Mutations in an antibody Fv modelled against a DUF1127 protein

The target was a DUF1127 domain-containing protein from Rhodobacterales.

Target sequence: MAIASNITTTNAGAFDRIQAAFRALSERVAQYKVYRATINELQELSNRELADLGISRSMIKRLAYEAAYEH

Starting Fv, with VH and VL each numbered sequentially: VH: EVHLVESGGALVKPGGSLKLSCAASGFSFRVFRMSWVRQTPDKRLEWVATISPYGKKKYYPDSVKGQFTISRDNAKNTLYLQMSSLKSEDTAMYYCSITYFYGPLYWGQGTSVTVSS VL: DVLMTQTPLSLPVSLGDQASISCKSSQSLVDSDGDTTLEWYLQKPGQSPKLLVYKVSNRFSGVPDRFSGSGSGTDFTLKISRVEAEDLGTYYCFQGTRSTSAFGGGTKLEIK

Predicted complex (target, then binder):
Amino acid sequence: MAIASNITTTNAGAFDRIQAAFRALSERVAQYKVYRATINELQELSNRELADLGISRSMIKRLAYEAAYEH
Amino acid sequence: EVHLVESGGALVKPGGSLKLSCAASGFSFRVFRMSWVRQTPDKRLEWVATISPYGKKKYYPDSVKGQFTISRDNAKNTLYLQMSSLKSEDTAMYYCSITYFYGPLYWGQGTSVTVSS
Amino acid sequence: DVLMTQTPLSLPVSLGDQASISCKSSQSLVDSDGDTTLEWYLQKPGQSPKLLVYKVSNRFSGVPDRFSGSGSGTDFTLKISRVEAEDLGTYYCFQGTRSTSAFGGGTKLEIK
Repeated sequence: MAIASNITTTNAGAFDRIQAAFRALSERVAQYKVYRATINELQELSNRELADLGISRSMIKRLAYEAAYEH
Repeated sequence: EVHLVESGGALVKPGGSLKLSCAASGFSFRVFRMSWVRQTPDKRLEWVATISPYGKKKYYPDSVKGQFTISRDNAKNTLYLQMSSLKSEDTAMYYCSITYFYGPLYWGQGTSVTVSS
Repeated sequence: DVLMTQTPLSLPVSLGDQASISCKSSQSLVDSDGDTTLEWYLQKPGQSPKLLVYKVSNRFSGVPDRFSGSGSGTDFTLKISRVEAEDLGTYYCFQGTRSTSAFGGGTKLEIK
């Protein structure tokens, strides 16, 4: 009983660390997908459409980074 | 061209609830932070909420935290503000706006909210 | 939250005068990237506010060069070199970070 409880607790602790790592990786992948999708959408805009929004093409990567990695 | 239209403003009694909407068109709505700003009768401007492009982050000043909830539906190009426990000091014209890195760039015409007995 | 204090609250002028509006923040507006997140807006009667100046001194597209912003840290100024009738209205300073924003109390520019 005590040995099985200790083994279960140890496995639960290791499992929790593995789940945290998966969660962190999944979040980074989701952020990168948002980053790429935002870049692709903004790159499809004309220079006039970008200017109407007050942005230039040189700002696209920065805007996409800020959107994707919402600190 | 950028177009923002606020709606849902009404006269409500203290303690009441109200949901504002902002219909957006003419730009890539989903890539921008959006904000709500209100102008009180004495002409003061107050920021009340900001939402990140995909809704993962929401920000409020202390004055409305826990009282207001900002949300967005990127499929419908619509921004929302859910207001609860309304007080007389919440009486204002409410604007939605596009926010770049720091401040509101484009503003709608506003929708009027009056909280009175 | 950051407090933004504008002075004066009302600024009567004659056309052609220079106007100067002060904005002071309760803490430094310099962010971790070294950018200063200070903006100026003009609200003309019956209209929504319009962006004039961003990052202290950069004029937004279409803003006449008679508008100039300056300052650093906690002290900022908007100057209008020659006031025209179309410049009348209420001026607001503004600061914003990713997580917080605040407006100044406003300065009404009006004809004497």

All structures and effects on binding were computed, not measured, with each design ranked by how its predicted interface was judged.

1. The first trial combined VH p.Val31Thr/p.Tyr54Val/p.Tyr106Asn, one mutation in each heavy-chain CDR, with VL p.Asp33Ser in CDR-L1. The starting design, which served as the baseline, had no reliable placement on the target, so the original residues had no assignable contacts. The variant ranked about level with it and was not kept. Removing two aromatic rings and a negative charge left the placement just as uncertain.

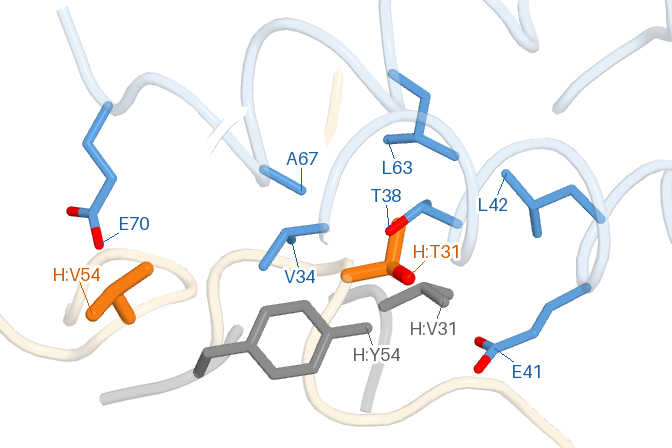
VH p.Val31Thr/p.Tyr54Val near target Thr38, Glu41 and Glu70, with old side chains in gray, new ones in orange and target residues in blue. The close-ups each come from a single predicted structure, whose polar contacts are dashed; the text follows the consensus of the predictions, so the two can differ.

2. VH p.Phe27Met/p.Arg30Tyr/p.Tyr54Ser/p.Phe101Tyr altered all three heavy-chain CDRs, again at residues with no known partners. This design ranked lower and was dropped. It too lacked a dependable pose, so contacts could not show whether the lost charge at VH position 30 or another change was responsible.

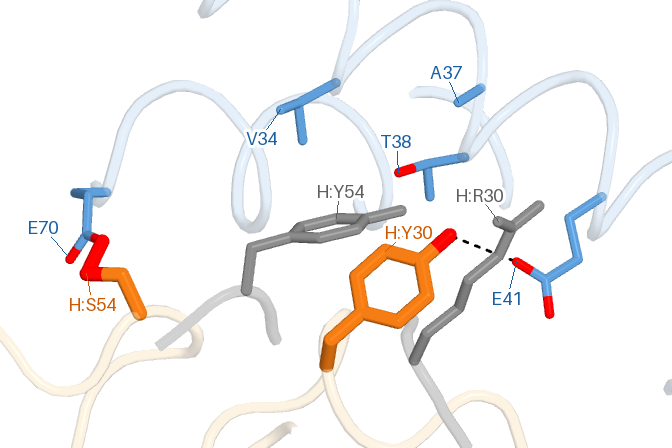
VH p.Arg30Tyr/p.Tyr54Ser near target Thr38, Glu41 and Glu70.

3. Next came VH p.Tyr54Leu/p.Lys56Gly/p.Phe101His with VL p.Asp35Leu, replacing two aromatic and two charged residues whose contacts were undefined. The ranking was essentially unchanged, and the baseline stood. Leucine and glycine in CDR-H2, in this combination, produced no settled interface.

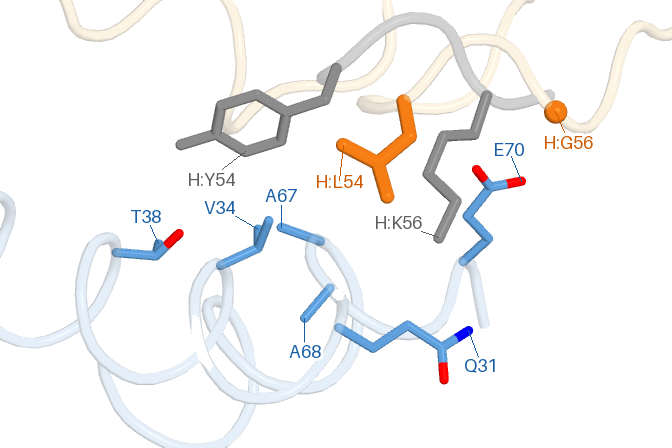
VH p.Tyr54Leu/p.Lys56Gly near target Ala67, Ala68 and Glu70.

4. VH p.Pro53Ala/p.Lys56Arg/p.Lys57Ser/p.Tyr100Phe changed three CDR-H2 residues and removed a hydroxyl from CDR-H3, still with no established contacts to lose. The variant ranked neither higher nor lower to any clear degree and was set aside. Its position on the target remained unresolved.

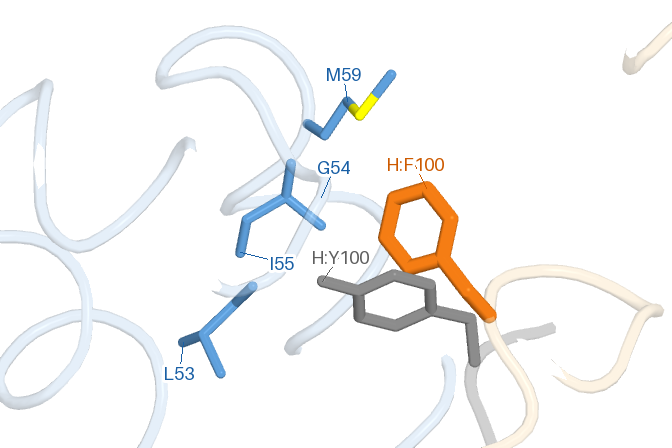
VH p.Tyr100Phe near target Leu53, Gly54 and Ile55.

5. VH p.Tyr54Arg/p.Lys56Met moved a positive charge two positions along CDR-H2, where neither old residue had an identifiable partner. The pair ranked higher and became the baseline, now with a defined pose. VH Arg54 hydrogen-bonded to the backbone of target Ala68 and lay against Ala68 and Glu70. VH Met56 also rested on target Glu70, and both new residues hydrogen-bonded to it through their backbones. Long, flexible side chains plausibly suited this exposed helix end, where arginine can donate bonds to free carbonyls, but neither mutation was tested alone.

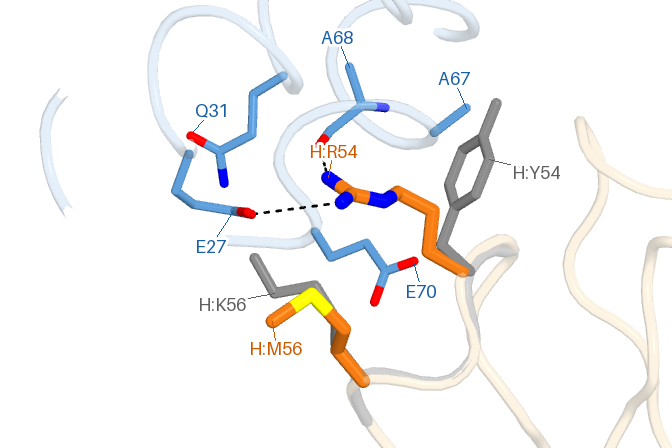
VH p.Tyr54Arg/p.Lys56Met near target Ala68 and Glu70, with the old binder superposed on the new pose.

6. VH p.Ser52Gly/p.Pro53Leu stayed in the same loop. VH Ser52 had hydrogen-bonded to and lain against target Glu70, while VH Pro53 touched target Ala67 and Glu70. The variant ranked much lower, lost its defined pose and was discarded. Glycine lacks the serine hydroxyl, and giving up proline at the same time may have loosened the loop or crowded it with the larger leucine.

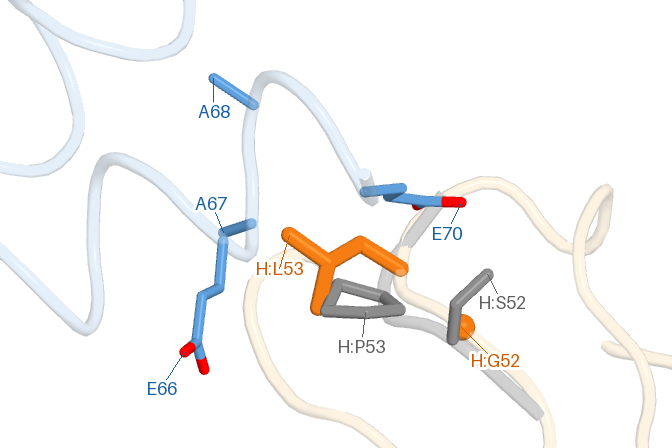
VH p.Ser52Gly/p.Pro53Leu near target Ala67 and Glu70, superposed on the baseline pose.

7. VH p.Arg54His/p.Phe101Leu replaced the arginine that engaged target Ala68 and Glu70, along with a CDR-H3 ring that sat against target Met59, Arg62 and Leu63. A lower rank followed, and the baseline was retained. The variant could not be placed reliably. Histidine is shorter than arginine and mostly uncharged, so it may have been a poor substitute at the helix end, although the leucine could also have contributed.

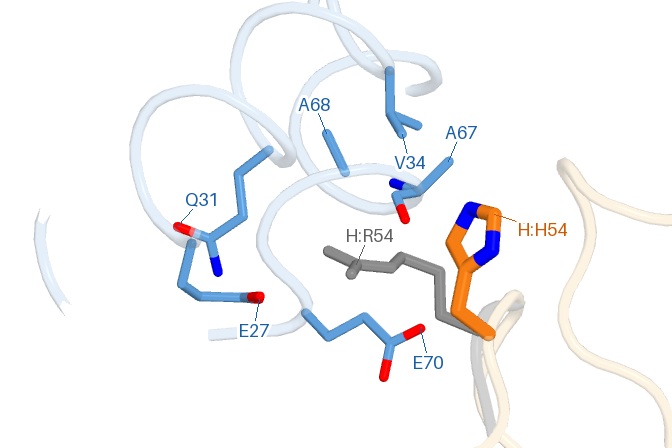
VH p.Arg54His near target Ala68 and Glu70, superposed on the baseline pose.

8. VH p.Ser28Thr/p.Arg54Tyr/p.Tyr100Thr involved three separate contact points. VH Ser28 had hydrogen-bonded to target Glu41, VH Arg54 held target Ala68 and Glu70, and VH Tyr100 bonded to the backbone of target Leu53 while touching Ile55. The combination ranked lower and was not adopted. No clear pose remained, suggesting that VH Met56 was not enough once the original tyrosine returned to position 54 and the other two sites changed. Threonine at VH position 100 may also have been poorly shaped to reach the target backbone.

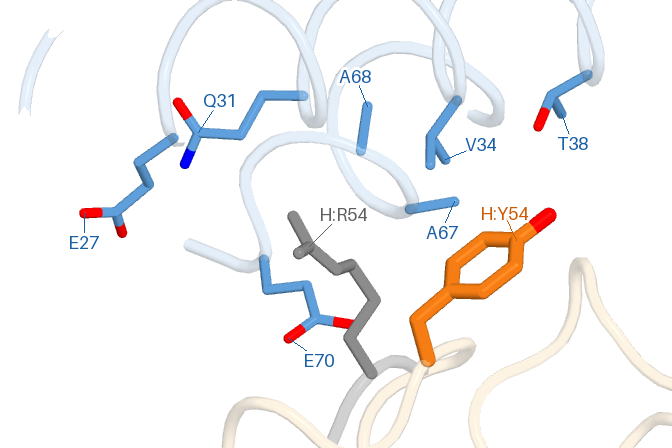
VH p.Arg54Tyr near target Ala67, Ala68 and Glu70.

9. VH p.Tyr100Asn/p.Phe101Ile/p.Tyr106His replaced three aromatic residues in CDR-H3. VH Tyr100 had contacted target Leu53 and Ile55, and VH Phe101 target Met59, Arg62 and Leu63. VH Tyr106 had bonded to the backbone of target Asp52 and leaned on Leu53. This design ranked higher and was carried forward. VH Asn100 and His106 preserved the bonds to the target backbone but not the packing, and VH Ile101 reached only target Met59 and Arg62. VH Tyr102 also lost a bond to the backbone of target Gly54. Fewer contacts did not explain the gain, though they suggested that the surviving hydrogen bonds mattered more than aromatic bulk.

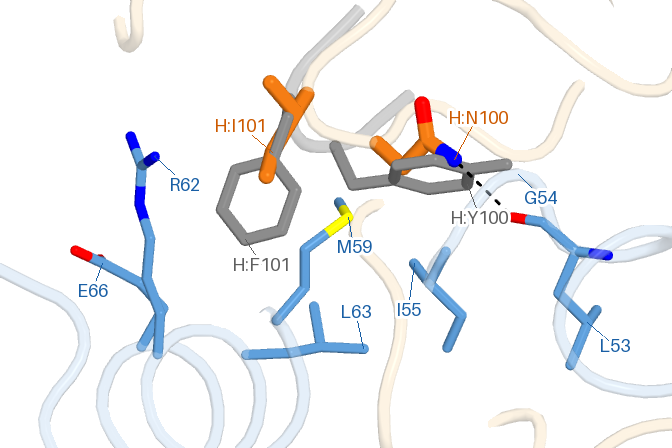
VH p.Tyr100Asn/p.Phe101Ile near target Leu53, Ile55, Met59 and Arg62.

10. In VH p.Ser28Thr/p.Pro53Val/p.Ile101Tyr/p.Tyr102Asn, the outgoing serine had bonded to target Glu41 and the proline had touched target Ala67 and Glu70. The isoleucine lay on target Met59 and Arg62, while the tyrosine only grazed Gly54 and Met59. The variant ranked higher, and all four mutations entered the baseline. VH Thr28 kept the bond to target Glu41, VH Val53 met target Glu66 and Glu70, and neither new CDR-H3 residue made a persistent contact.
VH Arg54 moved its hydrogen bond from the backbone of target Ala68 to that of Glu70 and gained contact with Ala67. VH Arg30 took over from VH Val31 against target Thr38, and VH Ser52 stopped packing against target Glu70. The benefit may have come from this reseating of CDR-H1 and CDR-H2, but no single mutation could be credited.

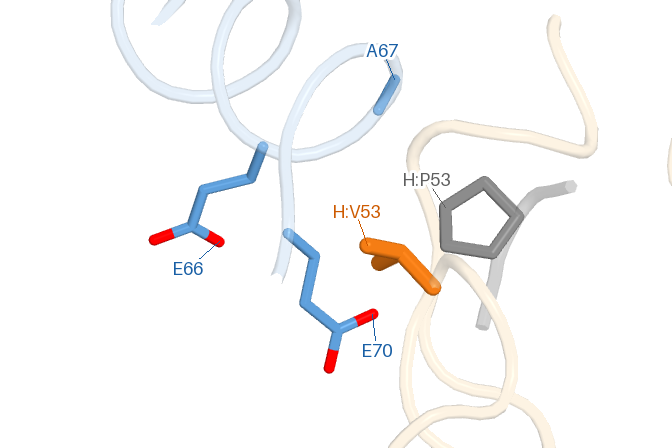
VH p.Pro53Val near target Glu66, Ala67 and Glu70.

11. VH p.Thr28Pro/p.Asn100Ala/p.Tyr101Trp replaced the residues bonded to target Glu41 and the Leu53 backbone, plus a tyrosine with no regular partner. The result ranked lower and was rejected, although it kept a pose. VH Pro28 touched target Leu42, VH Trp101 touched target Gly54, and VH Ala100 made no lasting contact. VH Phe27 gained target Leu53 as VH Val31 lost target Leu63. The new packing apparently did not compensate for the two lost hydrogen bonds.

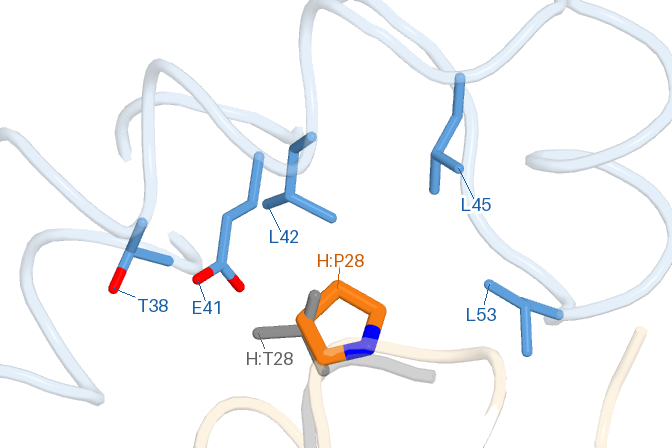
VH p.Thr28Pro near target Glu41 and Leu42.

12. VH p.Arg30Tyr/p.Phe32His/p.Gly55Tyr was combined with VL p.Ser61Arg in CDR-L2. VH Arg30 had formed a salt bridge with target Glu41 and both bonded to and lain against Thr38. VH Phe32 covered target Leu53 and Ile55, VH Gly55 brushed target Glu70, and VL Ser61 hydrogen-bonded to target Asp52. The design ranked far lower and was abandoned, with no trustworthy pose left. Losing a charge pair and putting a polar ring against hydrophobic residues were both plausible causes, as was crowding by the two enlarged side chains at VH 55 and VL 61.

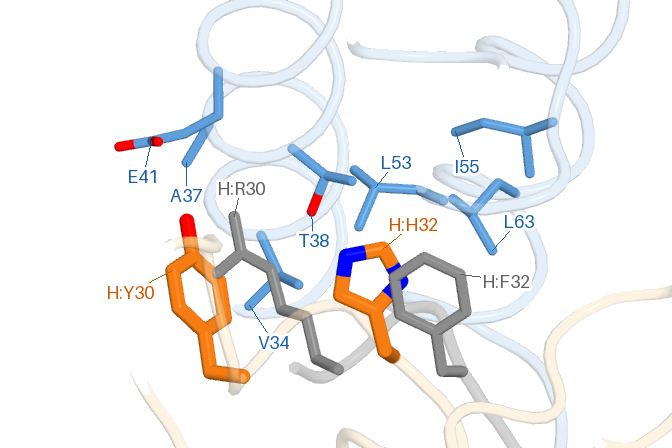
VH p.Arg30Tyr/p.Phe32His near target Thr38, Glu41, Leu53 and Ile55.

13. VH p.Thr99Val/p.Leu105Met/p.His106Tyr returned to CDR-H3. VH Thr99 had no consistent target contact, VH Leu105 rested on target Leu53, and VH His106 bonded to the backbone of target Asp52. Ranking higher, this variant became the baseline. VH Val99 also stayed clear of the target, and VH Met105 maintained the contact with Leu53. The restored VH Tyr106 both bonded to and lay against target Asp52, while VH Phe27 gained contact with target Leu53. Closer packing around these two target residues, without loss of the hydrogen bond, was the likely reason.

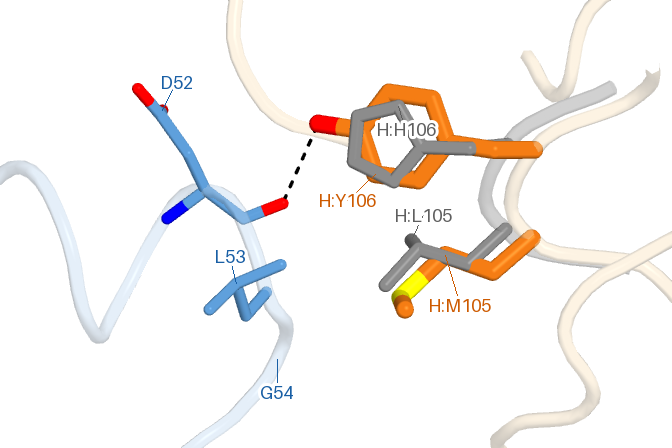
VH p.Leu105Met/p.His106Tyr near target Asp52, Leu53 and Gly54.

14. VH p.Thr28Tyr/p.Ser52Trp/p.Met56Asn/p.Tyr101Ser put large rings in place of the threonine and serine that bonded to target Glu41 and Glu70, respectively. It also replaced a methionine lying on target Glu70 and His71 and a tyrosine that skimmed target Gly54. The rank was much lower, so nothing was retained. The variant had no credible placement, possibly because the rings could not fit where small hydroxyl groups had met the glutamates.

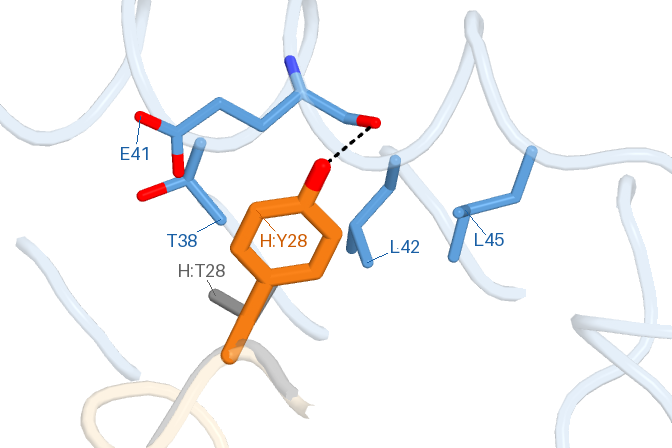
VH p.Thr28Tyr near target Thr38, Glu41 and Leu42.

15. VH p.Asn100Phe/p.Tyr101Phe/p.Asn102Tyr was paired with VL p.Thr97Ser in CDR-L3. VH Asn100 had been hydrogen-bonding to the backbones of target Leu53 and Gly54. VH Tyr101 only skimmed target Gly54, and the other two residues had no stable contacts. This variant ranked far lower, lost its pose and was discarded. Phenylalanine at VH position 100 cannot make side-chain hydrogen bonds, which was the likeliest cost. The same residue had accompanied no clear change in trial 4, but that baseline had no defined interface to lose.

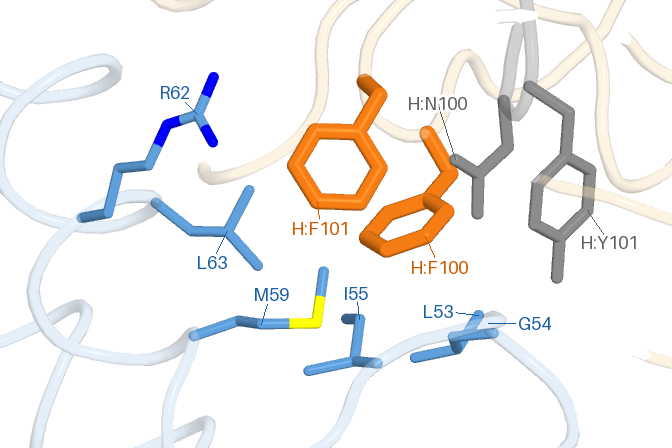
VH p.Asn100Phe/p.Tyr101Phe near target Leu53, Gly54 and Ile55.

16. VH p.Arg30His/p.Phe32Val/p.Arg54Leu replaced the arginine paired with target Thr38 and Glu41, the ring on target Leu53 and Ile55, and the arginine that ran along target Ala67 to Glu70 and bonded to the last of these. The variant ranked much lower, leaving the baseline in place. No reliable pose survived. Removing two positive charges beside acidic residues and shrinking a hydrophobic contact probably weakened several anchors at once.

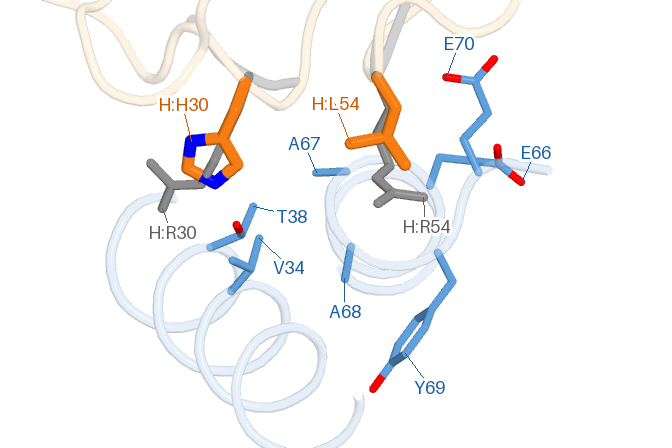
VH p.Arg30His/p.Arg54Leu near target Thr38, Ala68 and Glu70, superposed on the baseline pose.

The best design overall came from trial 13. It ranked far higher than the start and had a confidently predicted interface. Its net mutations were VH p.Ser28Thr/p.Pro53Val/p.Tyr54Arg/p.Lys56Met/p.Thr99Val/p.Tyr100Asn/p.Phe101Tyr/p.Tyr102Asn/p.Leu105Met, with VL unchanged.

Final sequence: VH: EVHLVESGGALVKPGGSLKLSCAASGFTFRVFRMSWVRQTPDKRLEWVATISVRGMKKYYPDSVKGQFTISRDNAKNTLYLQMSSLKSEDTAMYYCSIVNYNGPMYWGQGTSVTVSS VL: DVLMTQTPLSLPVSLGDQASISCKSSQSLVDSDGDTTLEWYLQKPGQSPKLLVYKVSNRFSGVPDRFSGSGSGTDFTLKISRVEAEDLGTYYCFQGTRSTSAFGGGTKLEIK

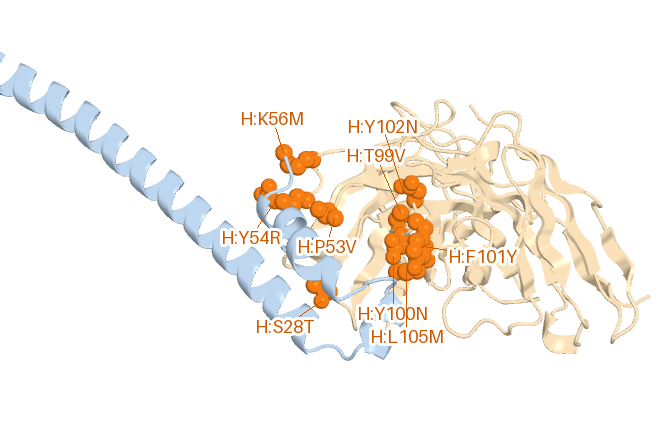
The final complex, with the target in pale blue, the binder in pale orange and side chains differing from the start as orange spheres.

The predictions favored a binder that engaged three regions of the target. At the helix bearing target Thr38 and Glu41, they favored arginine at VH 30 and a small hydroxyl residue at VH 28. At the target's C-terminus, around Glu70, they favored serine at VH 52, valine at VH 53, arginine at VH 54 and methionine at VH 56, with VH Lys57 bonding to the backbone of target His71.

The stretch from target Asp52 to Ile55 called for both hydrophobic cover and polar partners. VH Phe27, Phe32 and Met105 surrounded target Leu53, VH Asn100 and Tyr106 bonded to the target backbone, and VL Ser61 bonded to Asp52. Nearby, VH Val31 met target Leu63, whereas packing by VH 101 and 102 appeared dispensable.

Because mutations were always combined, these preferences remained inferences. The predictions argued against replacing either VH Arg30 or Arg54, exchanging VH Phe32 for a smaller or more polar residue, removing hydrogen-bonding capacity at VH 100, and substituting nonpolar or bulky residues for the small hydroxyls facing the target's glutamates.